# Fitting an antibody to a pentatricopeptide repeat protein

A protein surface that mixes lysines and glutamates with methionines and aromatic rings poses a double problem: a binder must cover the nonpolar groups without leaving nearby charges short of partners. Here that surface belongs to a pentatricopeptide repeat-containing protein from a flowering plant, and the binder is an antibody Fv. Nothing was measured in the laboratory; every structure and outcome comes from prediction.

Target sequence: MISRLASANQFKAAEELVDRMKNEKCSFTEEIFLSMFRAYGRAHKPNDVLRVFNMMKEYKFEPTEKLYVSVFAILVNESQLKMAKKFFKYMKEMGIPRSTRIINILIKAFCMNEGTMDSALRVFRDA

Starting design: VH: QVQLQQSGAELARPGASVKLSCKASGYTFTDYAMQWLKQRPGQGLEWIGAIFLYNGNTKFTQKFKDKATLTADKSSTTAYMQLSSLASEDSAVYYCARDIDYFNGALYWGQGTTLTVSS VL: QAVVTQESALTTSPGETVTLTCRSSTGLDSDDAFANWVQEKPDHLFTGLIGGNDNRMPGVPARFSGSLIGDKAALIITGAQTEDEAIYFCALEDDGSWVFGGGTKLTVL

Co-folded model of the target and the binder:
């Protein structure tokens, strides 16, 4: 149900249902959070993606690699490059492996900003 | 509910050391950073430094690098700040605070610990 | 290390919109720095309001908003209320390090 609400951009209803699931001690799934990230990303709401990511941690759901990569991709796609760089450093500190998907996202961020080629490569190597 | 319970008031002599504590509850201790701040009477806040519990790293304002040491005990979910070579300017209220996340700061605050350094 | 400058005091009236500003000696257009806002009420009651420039914390009233305006960070209180009388600190966060401003005392008369 939460995935359908998020897909229909009914964000308030989806988040209220997540809160009710926490209060009733229902288990959360990766797909619930992925669907919310995608919906907020489509709505051009990167701050809400970050808020939901933090909510997941507050509810003691351990974020999966896929959830980390999804947030990072959305931040880059929404031109939140300052926050994306910060989030990438956080992923490294949390031990998230450098997948092909992450490298492709970095290349995209790099291409979006022609004047930062050396800077983007330096962040990747220093990471 | 996130709660940060700080240790009680301290009285110390110049040249001594003191170790302040901050007991955390209501969240996963190792997922966040713990911030430490200083407030002298009639003055604003100074950031002392932070310990990042998920990797054990620390960062400090330059002024406090040789003054403060930050540690934590994960089993008791308690963060510590040791202040060394105490002087009168170290008399202040000290706060611990937790952010929401490493990259997106919002602070839950402890009640403060008053340190008085006098001869 | 950057120096963060805020107005020392501002006065407003209930219902007015007031803007508190925060300026860095090294500039706020750095790729890595984020502005944060903290409220101090009497008896050392601290509440986080805004993180990441414009991200309102849970439970913070909608009248509080944050933004970047020109070379400054701003905390905007739309329709100030008497309970908003407090000291407001700006803090710049860069890669996990923080620099606090001196705070702005807001009086609501």
């Amino acid at each position: 149900m939460i995935s359908r609400l998020a897909s229909a951009n009914q964000f308030k209803a989806a988040e209220e249902l997540v809160d009710r699931m926490k209060n009733e001690k229902c288990s959360f799934t990766e797909e619930i959070f992925l669907s919310m990230f995608r919906a907020y990303g489509r709505a051009h709401k990167p701050n809400d993606v970050l808020r939901v990511f933090n909510m997941m941690k507050e509810y003691k759901f351990e974020p999966t690699e896929k959830l980390y990569v999804s947030v990072f991709a959305i931040l880059v796609n929404e031109s939140q490059l300052k926050m994306a760089k910060k989030f990438f450093k956080y992923m490294k500190e949390m031990g998230i492996p450098r997948s092909t998907r992450i490298i492709n996202i970095l290349i995209k961020a790099f291409c979006m900003n022609e004047g930062t080629m050396d800077s983007a490569l330096r962040v990747f190597r220093d990471a | 509910q996130v709660q940060l319970q700080q240790s009680g008031a301290e009285l110390a002599r110049p040249g001594a050391s003191v170790k302040l504590s901050c007991k955390a509850s209501g969240y996963t201790f190792t997922d966040y950073a713990m911030q430490w701040l200083k407030q002298r009477p009639g003055q604003g806040l100074e950031w002392i430094g932070a310990i990042f519990l998920y990797n054990g790293n620390t960062k400090f304002t330059q002024k406090f690098k040789d003054k403060a040491t930050l540690t934590a005990d994960k089993s008791s979910t308690t963060a510590y700040m040791q202040l060394s070579s105490l002087a009168s300017e170290d008399s202040a209220v000290y706060y611990c605070a937790r952010d929401i996340d490493y990259f997106n700061g919002a602070l839950y605050w402890g009640q403060g610990t008053t340190l008085t350094v006098s001869s | 290390q950057a120096v963060v400058t805020q107005e020392s005091a501002l006065t407003t009236s209930p219902g007015e919109t007031v803007t508190l500003t925060c300026r860095s000696s090294t500039g706020l257009d750095s790729d890595d720095a984020f502005a944060n806002w903290v409220q101090e009420k009497p008896d050392h009651l601290f509440t986080g309001l805004i993180g990441g420039n414009d991200n309102r914390m849970p439970g913070v009233p909608a009248r509080f908003s944050g933004s970047l305006i020109g070379d400054k960070a701003a905390l905007i209180i739309t329709g100030a209320q008497t309970e908003d009388e407090a000291i407001y600190f700006c803090a710049l966060e860069d890669d996990g390090s923080w620099v606090f401003g001196g705070g702005t005392k807001l009086t609501v008369l």

The prefixes H: and L: mark the antibody's heavy and light chains, and target residues have no prefix. Numbering is sequential along each chain. Each step modifies the current lead, initially the starting design, and is compared with it.

## Step 1

The swaps are H:Y102→W and H:N104→Q in CDR-H3, and L:D32→R in CDR-L1. H:Y102 rests against Y90, H:N104 grazes N54, and L:D32 forms a salt bridge with K85.

The variant comes out behind in the prediction and is dropped. Its position on the target is uncertain. Arginine facing a lysine may be unfavorable, but the three effects cannot be separated.

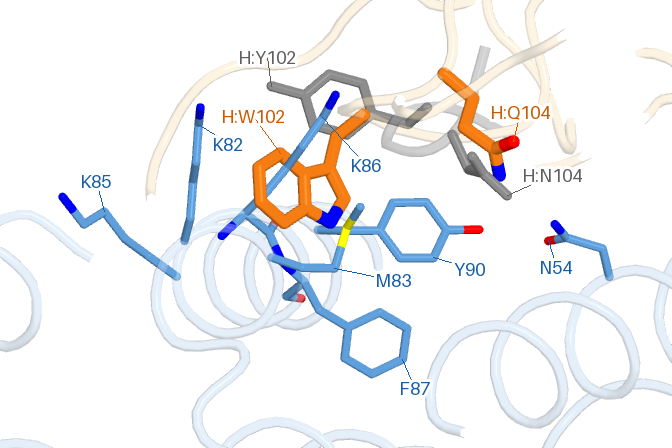
H:Y102→W and H:N104→Q are overlaid on the earlier pose near N54, M83 and Y90, with old side chains gray, new ones orange and target residues blue. In every panel, a dashed line is a polar contact in that particular model; the discussion ignores those that don't recur across predictions.

## Step 2

L:D32→P alone replaces the aspartate paired with K85.

This is predicted to destabilize the complex, and no reliable pose emerges. Proline removes the charge and constrains the backbone; either could explain the loss.

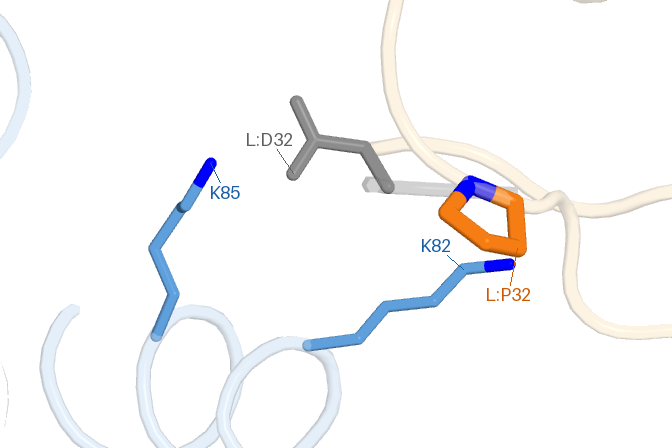
L:D32→P is overlaid on the earlier pose beside K82 and K85.

## Step 3

H:Y32→R in CDR-H1 accompanies L:A33→S. The tyrosine brushes K57 and E58, while the alanine makes a backbone hydrogen bond with K82.

The pair is expected to hurt, leaving the docking unresolved. Serine could keep a backbone bond, so the old contacts offer no clear explanation.

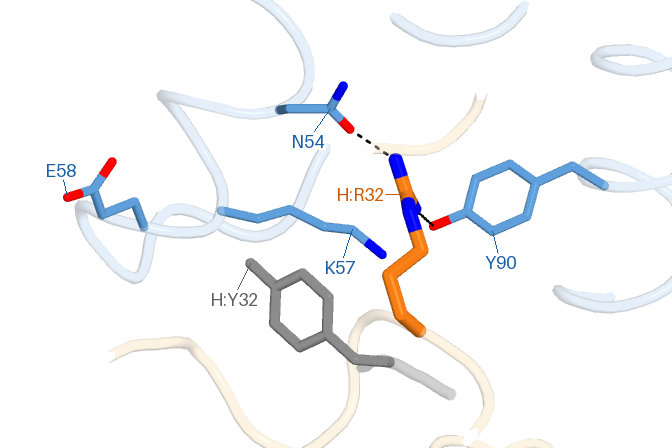
H:Y32→R is shown with N54, K57, E58 and Y90.

## Step 4

L:D32→W and L:F34→D both alter CDR-L1. The aspartate pairs with K85, and the phenylalanine lies against K82, M83 and K86.

The current lead stays ahead in the prediction, and the variant cannot be placed reliably. Giving up both a salt bridge and a nonpolar cover for M83 is a plausible cause.

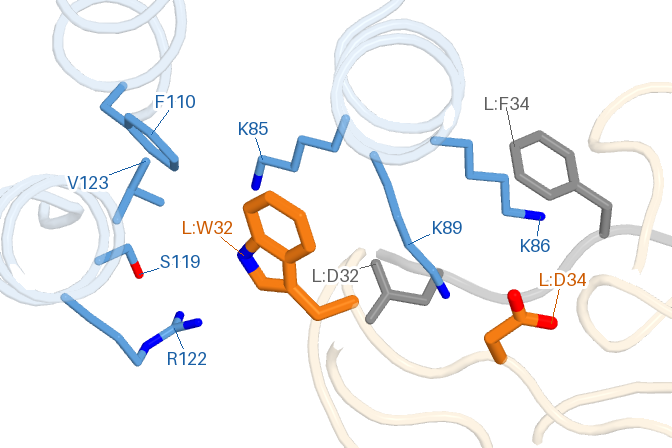
L:D32→W and L:F34→D are shown with target residues including K85, K86 and K89.

## Step 5

This step combines H:Y32→N, L:D31→E and L:A33→D. H:Y32 lightly touches K57 and E58, L:D31 skims K82, and L:A33 bonds to K82 through the backbone.

The combination is predicted to destabilize the complex and yields no dependable pose. Adding negative charge near lysines is evidently not enough to carry these swaps.

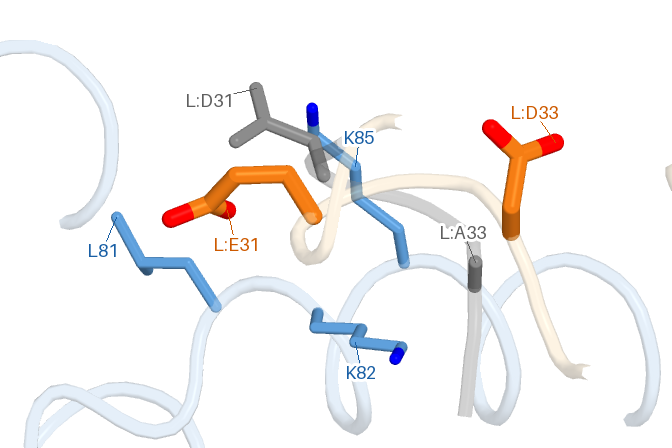
L:D31→E and L:A33→D appear beside L81, K82 and K85.

## Step 6

The swaps are H:N55→R in CDR-H2, H:I100→M in CDR-H3, and L:F34→K. The old residues respectively graze E93, lean on N54, and cover K82, M83 and K86.

Together they are expected to hurt, and the pose is again uncertain. A lysine placed among target lysines is one suspect. The starting design remains the current lead.

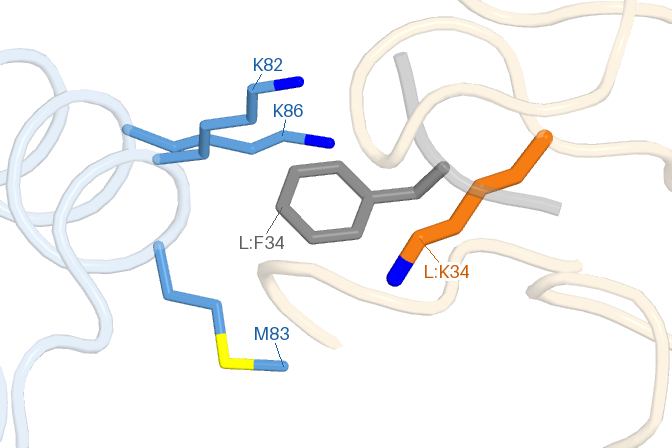
L:F34→K is shown with K82, M83 and K86.

## Step 7

H:D31→N, H:D101→N and H:Y102→F each change a polar group. H:D31 sits near the like-charged E62, H:D101 contacts N54, and H:Y102 contacts Y90.

The variant comes out ahead in the prediction and becomes the current lead. H:N31 now rests on K57, while H:N101 only brushes K57 and Y90. H:F102 reaches M83, K86, F87 and Y90. Relief of charge repulsion and easier burial of a ring without its hydroxyl may both contribute, though neither is tested alone.

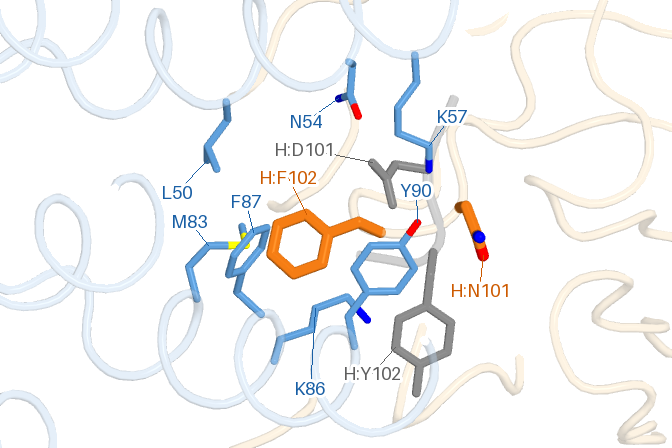
H:Y102→F and H:D101→N are shown with target residues including N54, K57, M83, F87 and Y90.

## Step 8

H:F102→L is paired with L:D54→M in CDR-L2. The phenylalanine contacts M83, K86, F87 and Y90; the aspartate just reaches N47.

The prediction is essentially level, so the current lead stays. H:L102 packs against F53, F87 and Y90 and makes a backbone hydrogen bond with N54, while H:F103 picks up K86. L:M54 has no lasting contact. Nonpolar character may matter more than aromaticity at H:102.

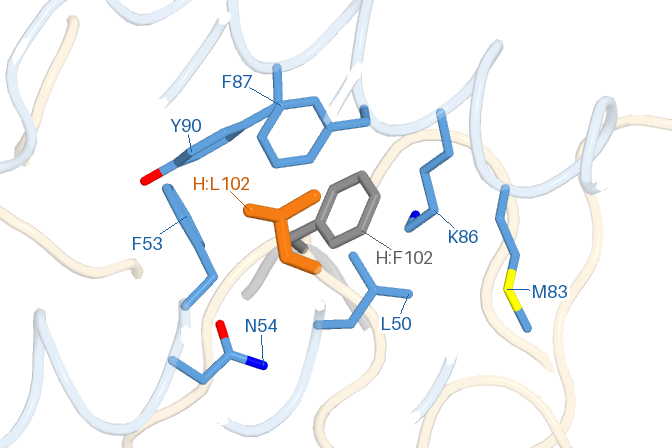
H:F102→L is shown with target residues including F53, N54, F87 and Y90.

## Step 9

H:I100→L moves the branch point of a side chain resting on N54.

The swap is expected to make little difference and is not kept. Leucine only skims N54 and E58, and a hydrogen bond from L:N55 to N47 disappears. Neither that bond nor the exact shape at H:100 seems critical.

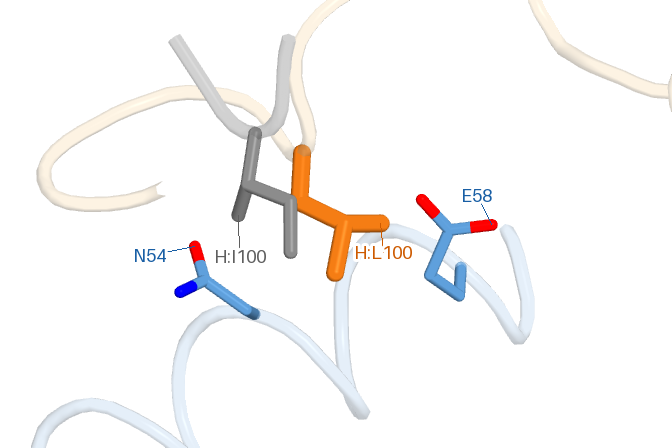
H:I100→L appears beside N54 and E58.

## Step 10

H:N31→D and H:F102→Y restore two starting residues, alongside L:N53→T. H:N31 contacts K57, H:F102 nestles among M83, K86, F87 and Y90, and L:N53 has no persistent partner.

The variant falls far behind in the prediction, with no trustworthy pose. This fits the reading of step 7, although the light-chain swap could share the blame.

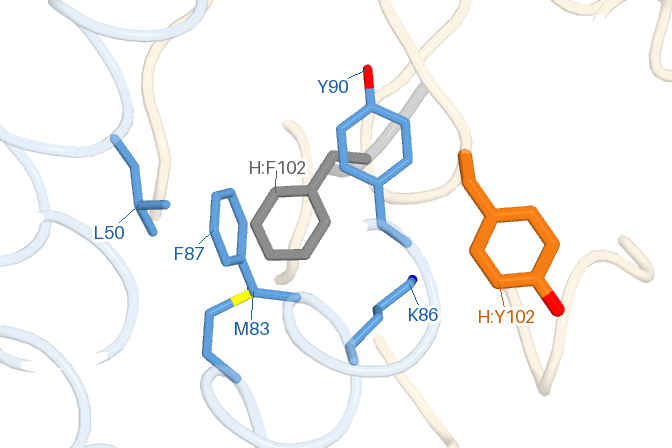
H:F102→Y is shown with L50, M83, K86, F87 and Y90.

## Step 11

CDR-L1 receives L:L28→E, L:D32→Y and L:F34→Y. L:L28 makes a backbone hydrogen bond with K82, L:D32 now pairs with both K85 and K89, and L:F34 covers K82, M83 and K86.

These swaps are predicted to destabilize the complex severely, and its geometry is unresolved. Lost salt bridges may contribute: every replacement tried at L:32 removes the acid, and each of those variants falls behind.

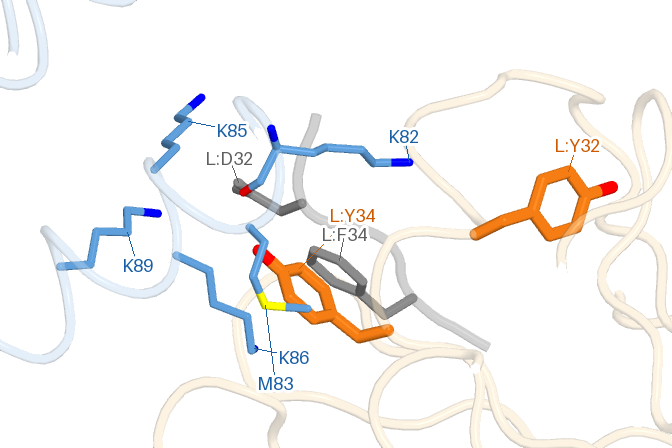
L:F34→Y and L:D32→Y are overlaid on the earlier pose near K82, M83, K85, K86 and K89.

## Step 12

H:N55→S shortens a side chain that only grazes E93.

The swap is predicted to stabilize the complex, giving a new current lead. Serine hydrogen bonds to the backbone of E93 and packs against M94. The pose shifts: H:T28 meets K60, and H:N31 and H:Y32 bond to the backbones of F61 and E58. Some contacts are lost, including H:Y54 with Y90. The smaller residue probably lets both heavy-chain loops settle into a better fit.

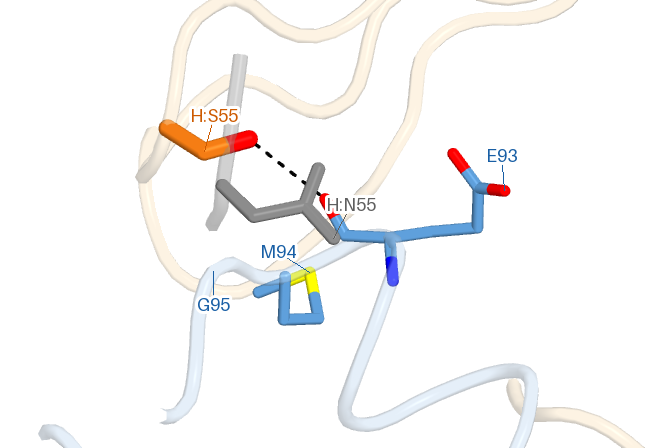
H:N55→S is shown near E93, M94 and G95, with the old binder overlaid on the new pose.

## Step 13

H:Y27→Q, H:F52→V and H:F103→L remove three aromatic rings. H:Y27 brushes K60, H:F52 spans Y90, E93 and M94, and H:F103 contacts L50 and M83.

The set is expected to hurt badly and is discarded. H:Q27 packs against K60, and H:L103 keeps both partners and adds K86, but H:V52 retains only E93. The pose shifts, and H:T28 and H:N31 lose their hold on K60, K57 and F61. Reduced coverage at H:52 may be responsible, although it is not isolated.

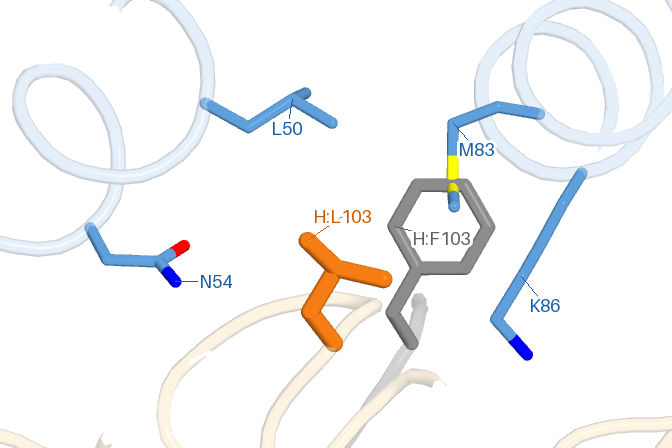
H:F103→L is shown with L50, N54, M83 and K86.

## Step 14

H:Y32→L replaces a tyrosine that now lies against K57 and hydrogen bonds to both the backbone and side chain of E58.

The variant comes out far behind in the prediction. Leucine contacts Y90 instead, and the backbone bonds from H:N31 to F61 and H:S55 to E93 vanish. New bonds to the E93 side chain do not compensate. Tyrosine's combination of ring and hydroxyl probably anchors this pose, and the earlier arginine and asparagine variants also lack that combination.

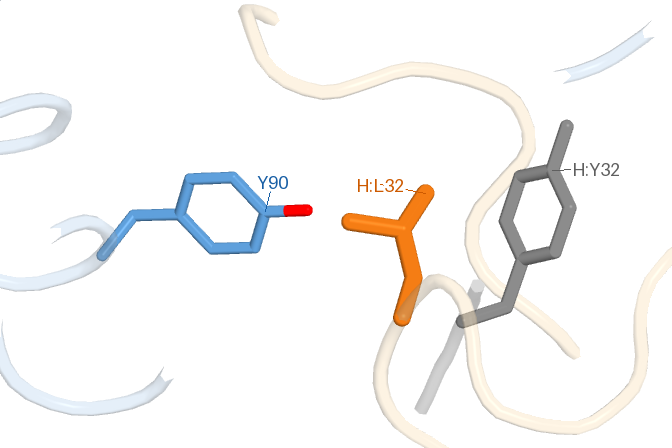
H:Y32→L is shown near Y90, with the old binder overlaid on the new pose.

## Step 15

The swaps are H:S55→E, L:A33→Y and L:N53→Y. The serine engages the E93 backbone and M94, while both light-chain residues skim K82.

A large destabilization is predicted, with no credible pose, so the current lead stands. Glutamate may crowd or repel E93, and the two added rings may also fit poorly.

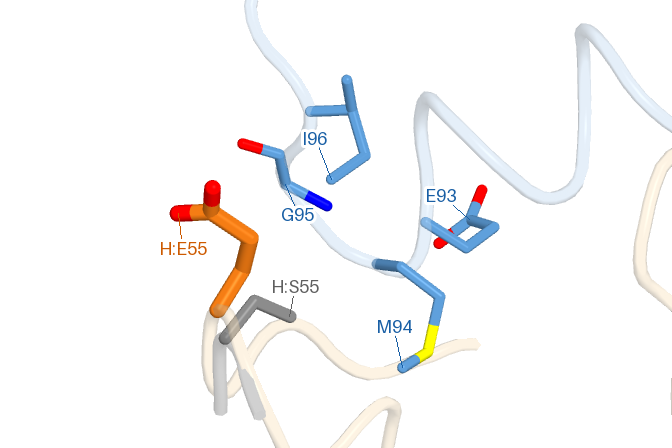
H:S55→E is overlaid on the earlier pose beside E93, M94, G95 and I96.

## Step 16

H:Y54→R in CDR-H2 accompanies L:E93→D in CDR-L3. The tyrosine rests on E62, and the glutamate forms a salt bridge with K86.

The pair is expected to help and is carried forward. H:R54 hydrogen bonds to the backbone of M94 and packs against M94 and I96, while L:D93 preserves the K86 bridge. Arginine's long stem and hydrogen-bonding tip plausibly suit this helix end, but the shorter acid may contribute too.

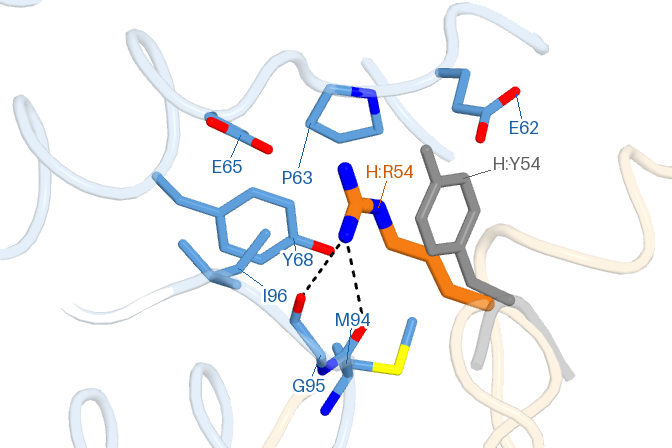
H:Y54→R is shown with target residues including E62, M94, G95 and I96.

## What this target wants from a binder

The best design carries H:D31→N, H:Y54→R, H:N55→S, H:D101→N, H:Y102→F and L:E93→D. It comes out far ahead of the start in the prediction, with a confidently modelled interface.

Final design: VH: QVQLQQSGAELARPGASVKLSCKASGYTFTNYAMQWLKQRPGQGLEWIGAIFLRSGNTKFTQKFKDKATLTADKSSTTAYMQLSSLASEDSAVYYCARDINFFNGALYWGQGTTLTVSS VL: QAVVTQESALTTSPGETVTLTCRSSTGLDSDDAFANWVQEKPDHLFTGLIGGNDNRMPGVPARFSGSLIGDKAALIITGAQTEDEAIYFCALDDDGSWVFGGGTKLTVL

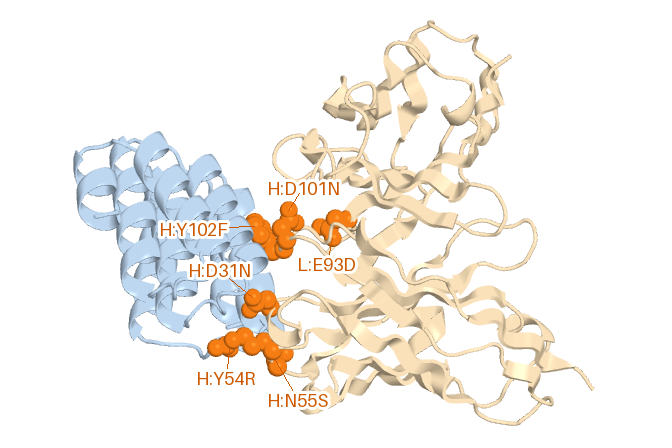
The final complex has the target in pale blue and the binder in pale orange, with side chains that differ from the start as orange spheres.

The predictions favor nonpolar side chains over the patch formed by L50, M83, F87 and Y90. H:F102 fills its center, where leucine also appears tolerated, and H:F103 and L:F34 cover M83. H:F52 extends the packing to M94.

Around that patch, they favor hydrogen bonds to the target's backbone. Tyrosine at H:32 and serine at H:55 have the clearest support from single swaps. Neutral H:N31 bonds to K57 and F61, and H:R54 to M94.

Charges pair up at the rim in the model: L:D31, L:D93 and L:D95 meet K82, K86 and K89, while H:R98 and H:K59 meet E58 and E93.

The predictions disfavor replacing H:Y32 or L:D32, although L:D32 is not among the final design's main contacts. More tentatively, because the swaps came in groups, they argue against an acid at H:31, long charged residues at H:55, a small residue at H:52, and charged or polar-tipped side chains at L:34 and H:102.